# Mutating a nanobody against a Chitinophaga cytochrome c domain protein

The target is a cytochrome c domain-containing protein from Chitinophaga.

Target sequence: MQIMKTLVSVFLMATLLWACSPGLNPENTAKVEEAFAKYEDSPGKTVFRDKCAKCHGYRLPETRLAEKWPKTIDKMAPKAKLTDDQKAAVLAFVTKYAKAS

Starting nanobody, numbered sequentially along the chain: QVQLQESGGGLVQAGGSLRLSCAASERLSSFDAVGWFRQGPGKEREFAAAIIWKFGITYYADSVKGRFTISRDNDKNTVYLQMNSLKPDDTAVYYCAAADDFEKNVLTKDSKDAYWGQGTQVTVSS

All structures and binding outcomes here are computer predictions, and none has been measured in an experiment.

## The CDR2 and CDR3 loops

The first design combines p.Leu107Asn and p.Ser111Arg in CDR3. The starting nanobody, which is the current lead, cannot be placed reliably on the target, so neither old residue has known contacts. In the model, the pair appears to leave the binder worse at binding. The variant is also unplaced, so contacts offer no explanation.

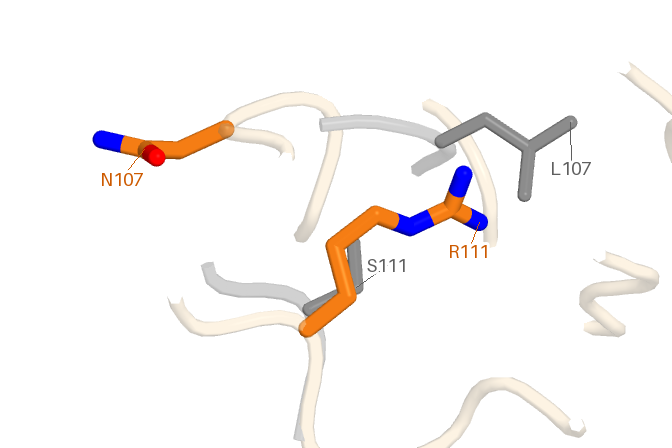
Overlay of p.Leu107Asn and p.Ser111Arg with no target residue near enough to draw; close-ups show old side chains gray, new ones orange and target residues blue. Each close-up shows one of several predicted models, with close polar atoms joined by dashes; some don't hold up in repeat predictions, and the text doesn't count them.

Next, p.Leu107Asn alone swaps a hydrophobic side chain for a small amide. This form is predicted to perform worse than the current lead. Its position remains uncertain, but the decline evidently does not require Arg111.

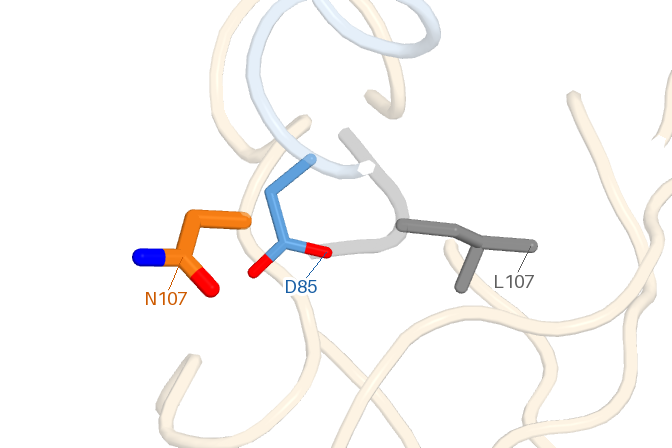
Overlay of p.Leu107Asn near target Asp85.

In CDR2, p.Ile57Phe replaces a branched side chain, its partners unknown, with an aromatic ring. The binder is expected to bind less avidly than the current lead, and no dependable pose shows why.

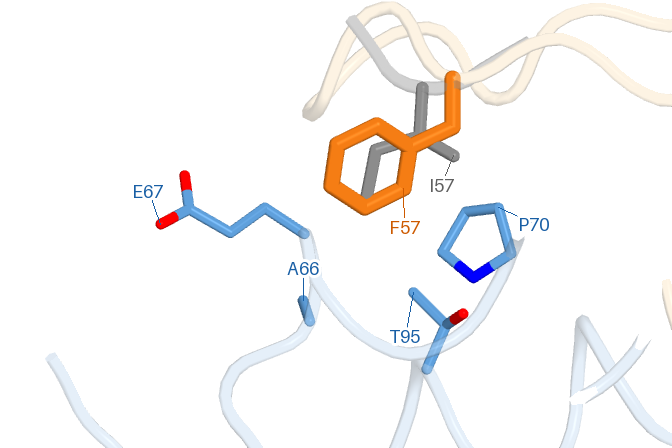
p.Ile57Phe near target Ala66, Glu67, Pro70 and Thr95.

Back in CDR3, p.Val106Tyr puts a large ring in place of a compact valine. Incorporating it is predicted to reduce affinity. With neither form docked convincingly, we cannot tell whether bulk is the problem.

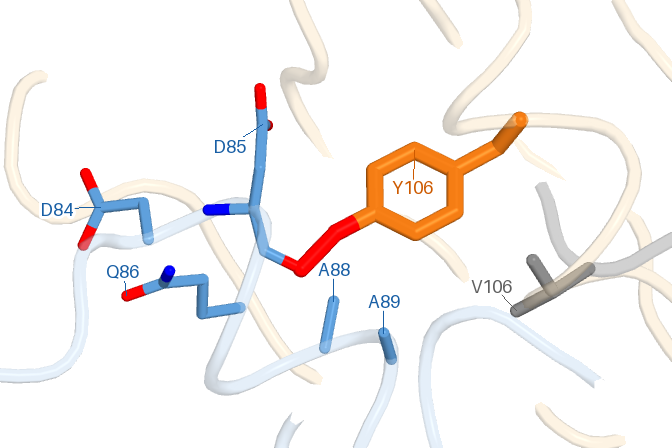
Overlay of p.Val106Tyr near target Asp85, Ala88 and Ala89.

Another design pairs p.Leu107Asn with p.Asp113Ser, which removes a negative charge from CDR3. Modeling suggests that the binder loses affinity. Again there are no trustworthy contacts to compare.

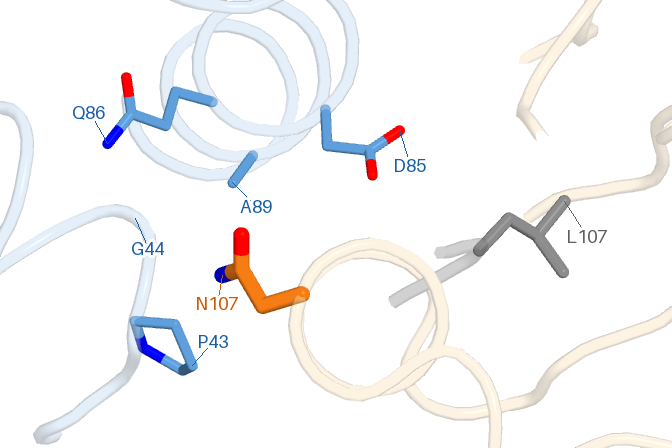
Overlay of p.Leu107Asn near target Pro43, Asp85 and Ala89.

The mutation p.Phe102Tyr adds a hydroxyl to a CDR3 ring whose contacts are still undefined. Introduce it and you get a predicted decline in binding, with no settled pose to explain it.

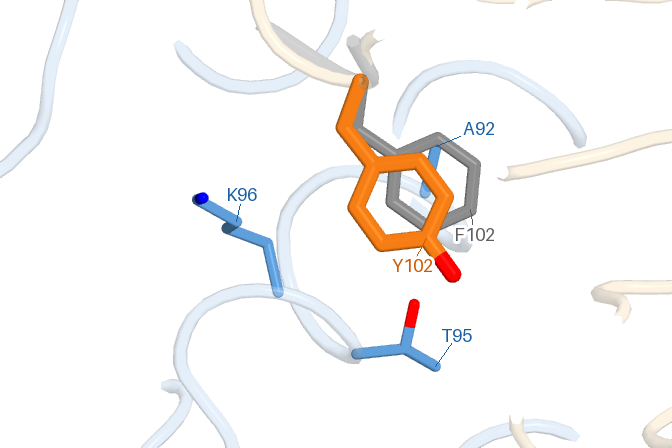
p.Phe102Tyr near target Ala92, Thr95 and Lys96.

In CDR2, p.Trp53Phe shrinks an aromatic side chain, likewise without assigned partners. In the model, this leaves the binder far better at binding, and the design becomes the current lead. The nanobody now docks in a well-defined way, yet Phe53 makes no consistent contact with the target. The benefit is probably indirect: the smaller ring may let neighboring loop residues settle against the target.

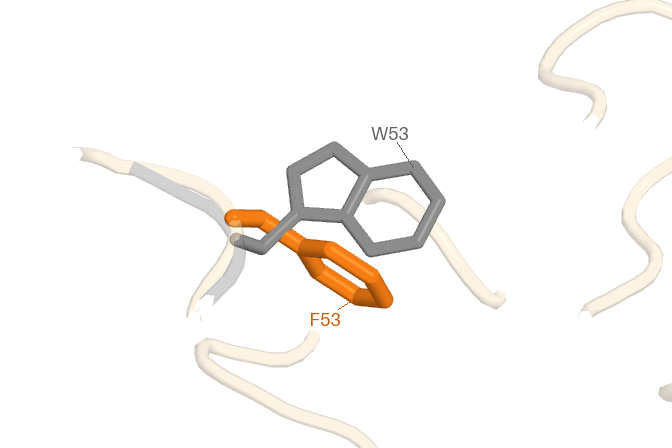
p.Trp53Phe, with no target residue near enough to draw.

## Around target Pro43, Ala88 and Ala92

The next design carries p.Leu107Asn and p.Thr108Pro. In the current lead, Leu107 rests on target Ala88 and Ala92, and Thr108 on target Pro43. This form is predicted to perform far worse, and the defined pose disappears. Removing hydrophobic packing while constraining the adjacent backbone may be too much for this version of CDR3, though neither mutation can be blamed separately.

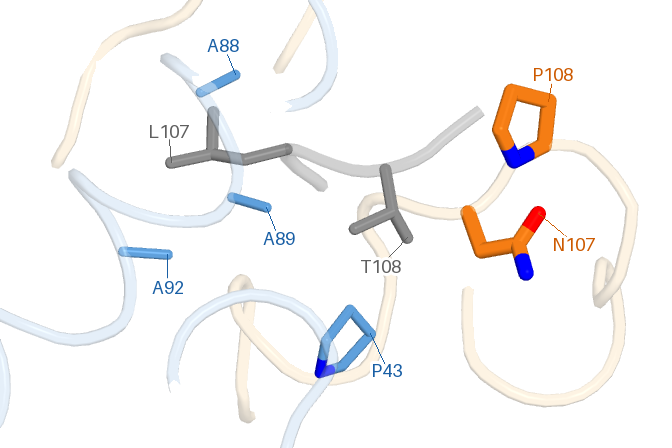
Overlay of p.Leu107Asn and p.Thr108Pro near target Pro43, Ala88 and Ala92.

Now p.Tyr59Ser, p.Phe102Asn and p.Thr108Ile come together. CDR2's Tyr59 lies against target Pro70, Asp74, Lys87, Ala88 and Leu91, hydrogen bonding to Asp74. Phe102 covers target Ala92, Thr95 and Lys96, while Thr108 meets target Pro43. The variant is expected to bind less avidly than the current lead.

Ser59 keeps only target Ala88, Asn102 just grazes target Ala92, and Ile108 still meets target Pro43. Elsewhere, Ile52 gains target Ala92 and Ile57 shifts from target Ala66 to Leu91 and Thr95. Phe55 loses target Thr95, and framework Phe47 loses its backbone hydrogen bond to target Asp85. Small polar residues probably cannot replace the broad surfaces of the rings.

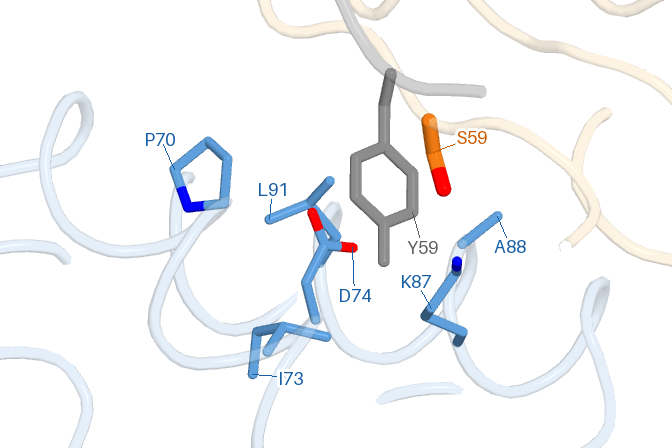
p.Tyr59Ser near target Pro70, Asp74, Lys87, Ala88 and Leu91.

Then p.Phe102Tyr returns alongside p.Lys109Glu. Phe102 sits on target Ala92, Thr95 and Lys96, and Lys109 only brushes target Asp85. Incorporating both is predicted to reduce affinity sharply. No reliable pose remains. Placing glutamate near an aspartate could cause repulsion, although the added hydroxyl may also contribute.

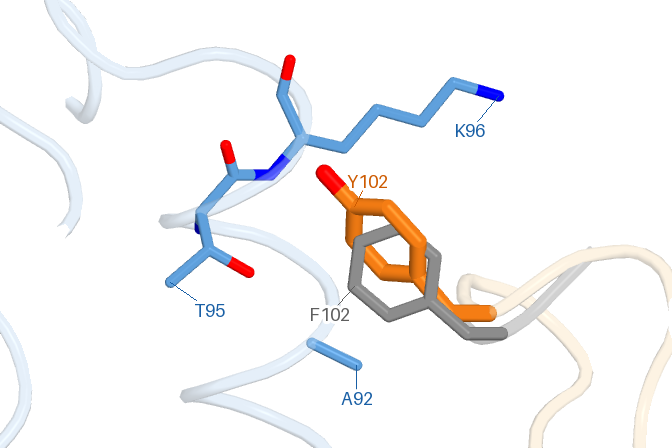
p.Phe102Tyr beside target Ala92, Thr95 and Lys96.

Another CDR3 design combines p.Asp101Ser, p.Leu107Asn and p.Lys109Arg. Asp101 has slight contact with target Lys96, Leu107 packs against target Ala88 and Ala92, and Lys109 skims target Asp85. Modeling suggests that the binder gains affinity, making this the current lead.

Arg109 forms a salt bridge with target Asp85, Asn107 lies against target Pro43, and Ser101 has no persistent partner. Phe102 picks up target Leu91 and Val106 picks up target Ala88, while Ile52 loosens from target Leu91 and Thr108 leaves target Pro43. Arginine's broad, charged tip suits a carboxylate and plausibly anchors the rearranged loop, but this design cannot divide the credit. Notice that Asn107, previously seen only in weaker designs, fits in this company.

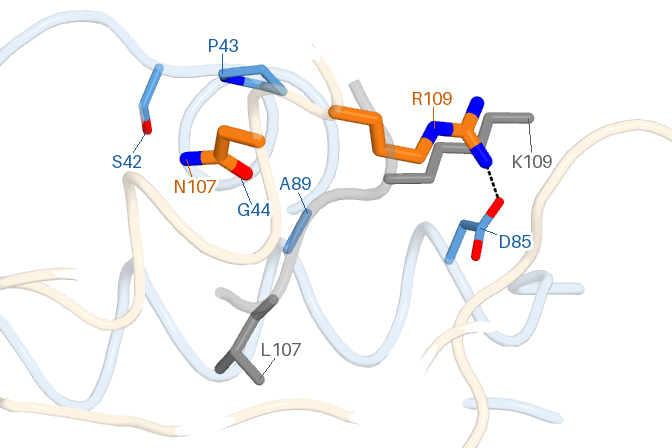
Overlay of p.Leu107Asn and p.Lys109Arg near target Pro43, Asp85 and Ala89.

## Side chains facing target Asp74, Asp85 and Pro43

In CDR2, p.Phe55Tyr accompanies p.Tyr59Asp. Phe55 contacts target Ala66 and Thr95. Tyr59 spans target Pro70, Asp74, Lys87 and Leu91, retaining its hydrogen bond to Asp74. Introduce both mutations and you get a steep predicted decline in binding. The model can no longer place the binder. A likely cause is that Asp59 removes the ring and brings negative charge toward target Asp74, though Tyr55 is not tested separately.

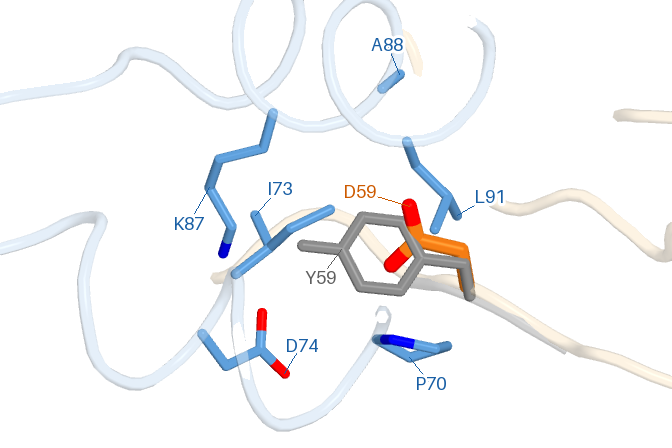
Overlay of p.Tyr59Asp near target Pro70, Asp74, Lys87 and Leu91.

The single mutation p.Asn107Thr changes the CDR3 residue resting on target Pro43. In the model, it appears to leave the binder worse at binding. Thr107 keeps that contact and adds target Ala89, while Tyr59 gains target Ala88. The contacts do not explain the decline, a reminder that touching more residues need not help.

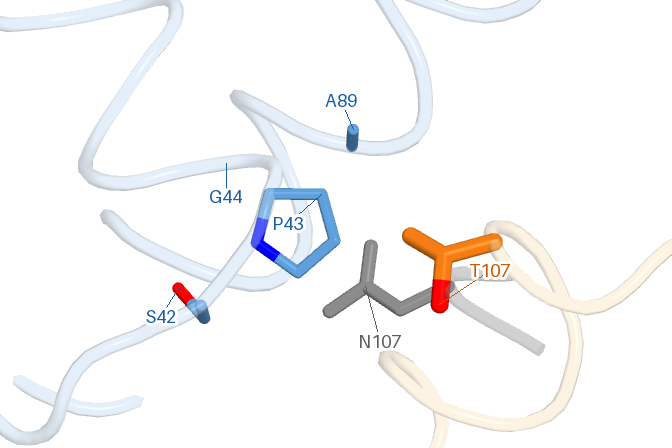
p.Asn107Thr near target Pro43 and Ala89.

The next design replaces several rings through p.Phe55Gln, p.Tyr59Glu and p.Phe102Tyr. Phe55 lies on target Ala66 and Thr95, Tyr59 on the patch around target Asp74, and Phe102 on target Leu91 and Ala92. This form is predicted to perform far worse than the current lead, with no dependable pose. Each site becomes more polar, which probably suits these packing roles poorly.

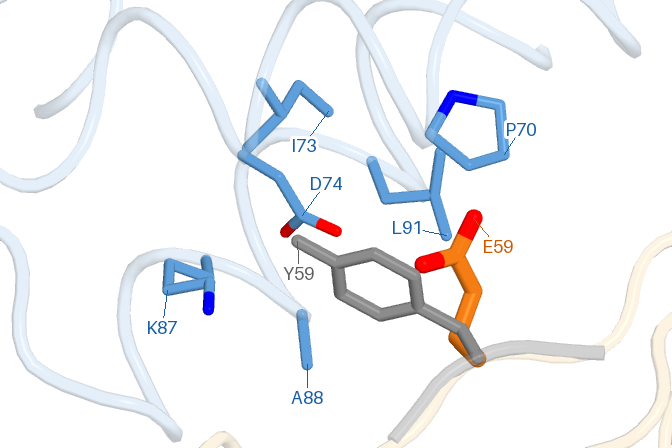
Overlay of p.Tyr59Glu near target Pro70, Asp74, Lys87 and Leu91.

Now consider p.Phe55Arg, p.Glu103Asp and p.Asn107Phe. Phe55 touches target Ala66 and Thr95, and Asn107 touches target Pro43. Glu103 hydrogen bonds to target Ser42 and forms a salt bridge with target Lys96, despite sitting near the similarly charged target Glu40. The variant is expected to bind far less avidly than the current lead, and its placement becomes uncertain. Charge on a packing site, a shorter reach toward target Lys96 and bulk beside target Pro43 are all possible causes.

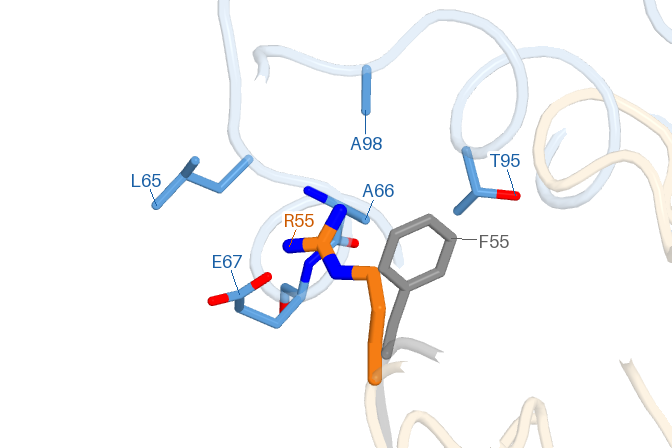
Overlay of p.Phe55Arg near target Ala66, Glu67 and Thr95.

Another design joins p.Tyr59Glu with p.Arg109Gln, altering the hydrogen-bond partner of target Asp74 and the salt-bridge partner of target Asp85. Incorporating them is predicted to reduce affinity greatly. No firm pose survives. Glu59 may repel target Asp74, and neutral glutamine cannot supply a salt bridge.

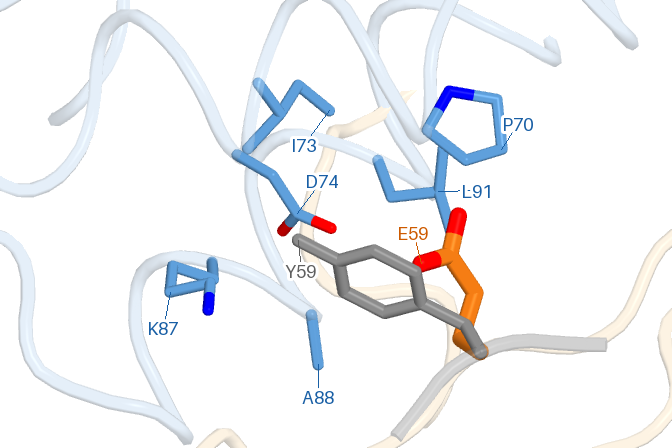
Overlay of p.Tyr59Glu beside target Asp74, Lys87 and Leu91.

Within CDR2, p.Ile52Trp, p.Ile57Trp and p.Tyr59Arg arrive together. Ile52 grazes target Leu91, Ile57 packs against target Ala66, Glu67 and Pro70, and Tyr59 occupies its patch around target Asp74. Modeling suggests that the binder loses a great deal of affinity, along with its defined pose. Arginine could in principle pair with target Asp74, but the tyrosine ring is gone and the tryptophans may crowd the loop.

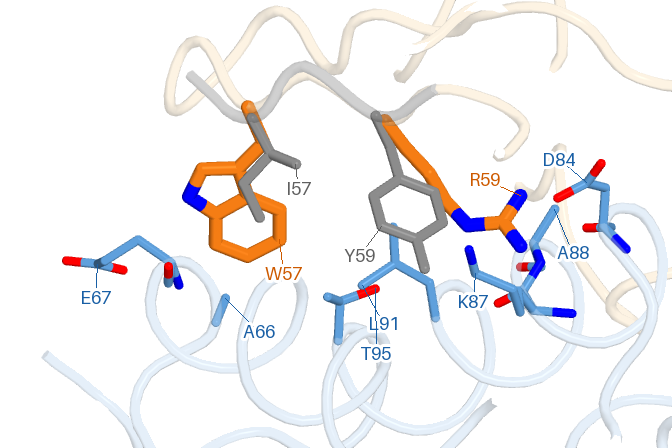
Overlay of p.Ile57Trp and p.Tyr59Arg near target Ala66, Glu67, Lys87 and Leu91.

On its own, p.Arg109Ala cuts the side chain that pairs with target Asp85 down to a methyl group. Introduce it and you get a large predicted decline in binding. The binder no longer docks reliably. Because nothing else changes, this isolates the importance of Arg109, most likely through its salt bridge.

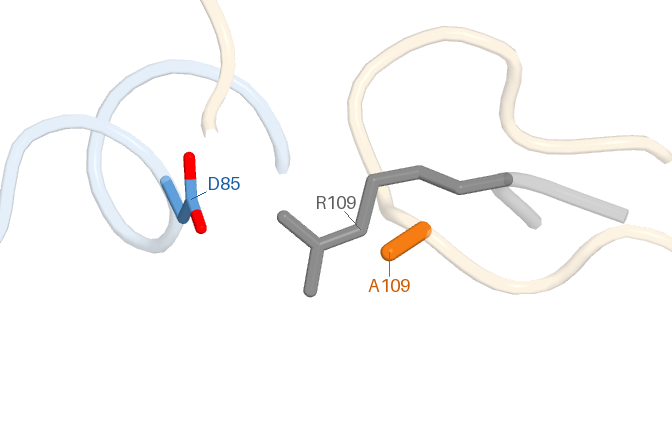
p.Arg109Ala near target Asp85.

In CDR3, p.Asn105Leu and p.Thr108Pro replace residues that make no lasting target contact in the current lead. In the model, the pair appears to leave the binder better at binding, and it is carried forward. Leu105 still has no steady partner, Pro108 lightly touches target Pro43, and Phe102 gains target Ala88. These modest changes suggest an effect on loop shape, with neither mutation isolated. Asn107 and Pro108 fared badly together earlier, so their effect seems to depend on the surrounding loop.

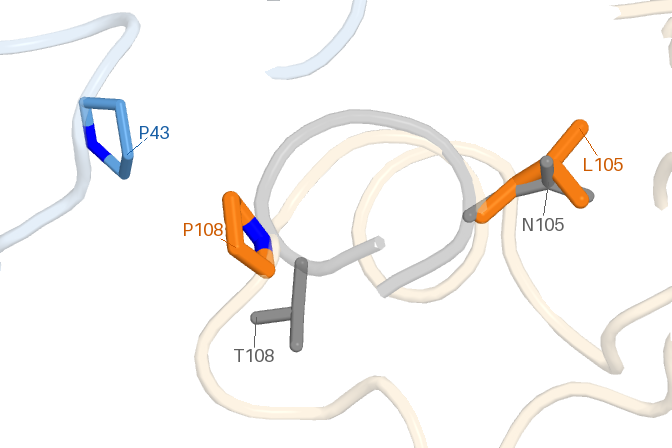
p.Thr108Pro and p.Asn105Leu, with target Pro43.

## What the target asks of a binder

That last design is the best overall, predicted to bind far better than the start and with a confidently modeled interface. It carries p.Trp53Phe, p.Asp101Ser, p.Asn105Leu, p.Leu107Asn, p.Thr108Pro and p.Lys109Arg.

Final sequence: QVQLQESGGGLVQAGGSLRLSCAASERLSSFDAVGWFRQGPGKEREFAAAIIFKFGITYYADSVKGRFTISRDNDKNTVYLQMNSLKPDDTAVYYCAAADSFEKLVNPRDSKDAYWGQGTQVTVSS

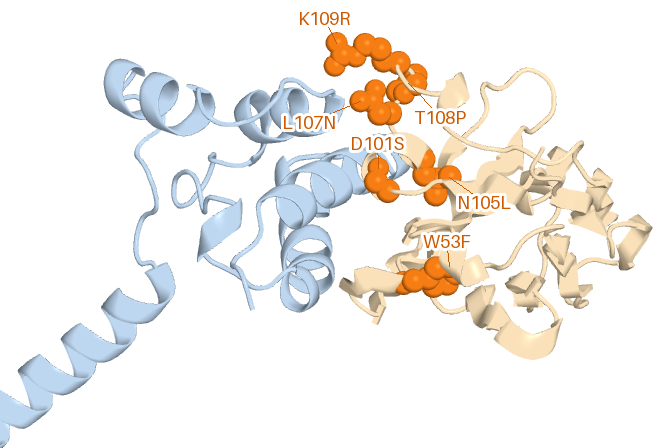
The final complex, with the target pale blue, the binder pale orange and side chains that differ from the start as orange spheres.

The predictions favor hydrophobic and aromatic side chains against the target's helices. Binder Phe55 and Ile57 cover the area around target Ala66, while Phe102 covers target Ala88, Leu91 and Ala92, supported by Val106 at target Ala88. Tyr59 offers both a ring for packing and a hydrogen bond to target Asp74. Every design replacing it is predicted to be weaker, although all carry other mutations.

Polar contacts surround this packing. Binder Glu103 pairs with target Lys96, and Asn107 is preferred over threonine beside target Pro43. Arginine is favored at 109, although its salt bridge to target Asp85, seen in the preceding lead, is not among the final model's clear contacts. The framework also contributes, with Lys65 pairing with target Asp74, Asp62 with target Lys87, Ser63 hydrogen bonding to target Asp84, and Phe47 making a backbone hydrogen bond to target Asp85.

Away from direct contact, the predictions favor phenylalanine over tryptophan at binder position 53, and Leu105 with Pro108 in the rearranged CDR3. They argue against acidic residues facing target Asp74 or Asp85, removing the positive charge at binder position 109, making the contacting rings more polar, and crowding CDR2 with larger side chains.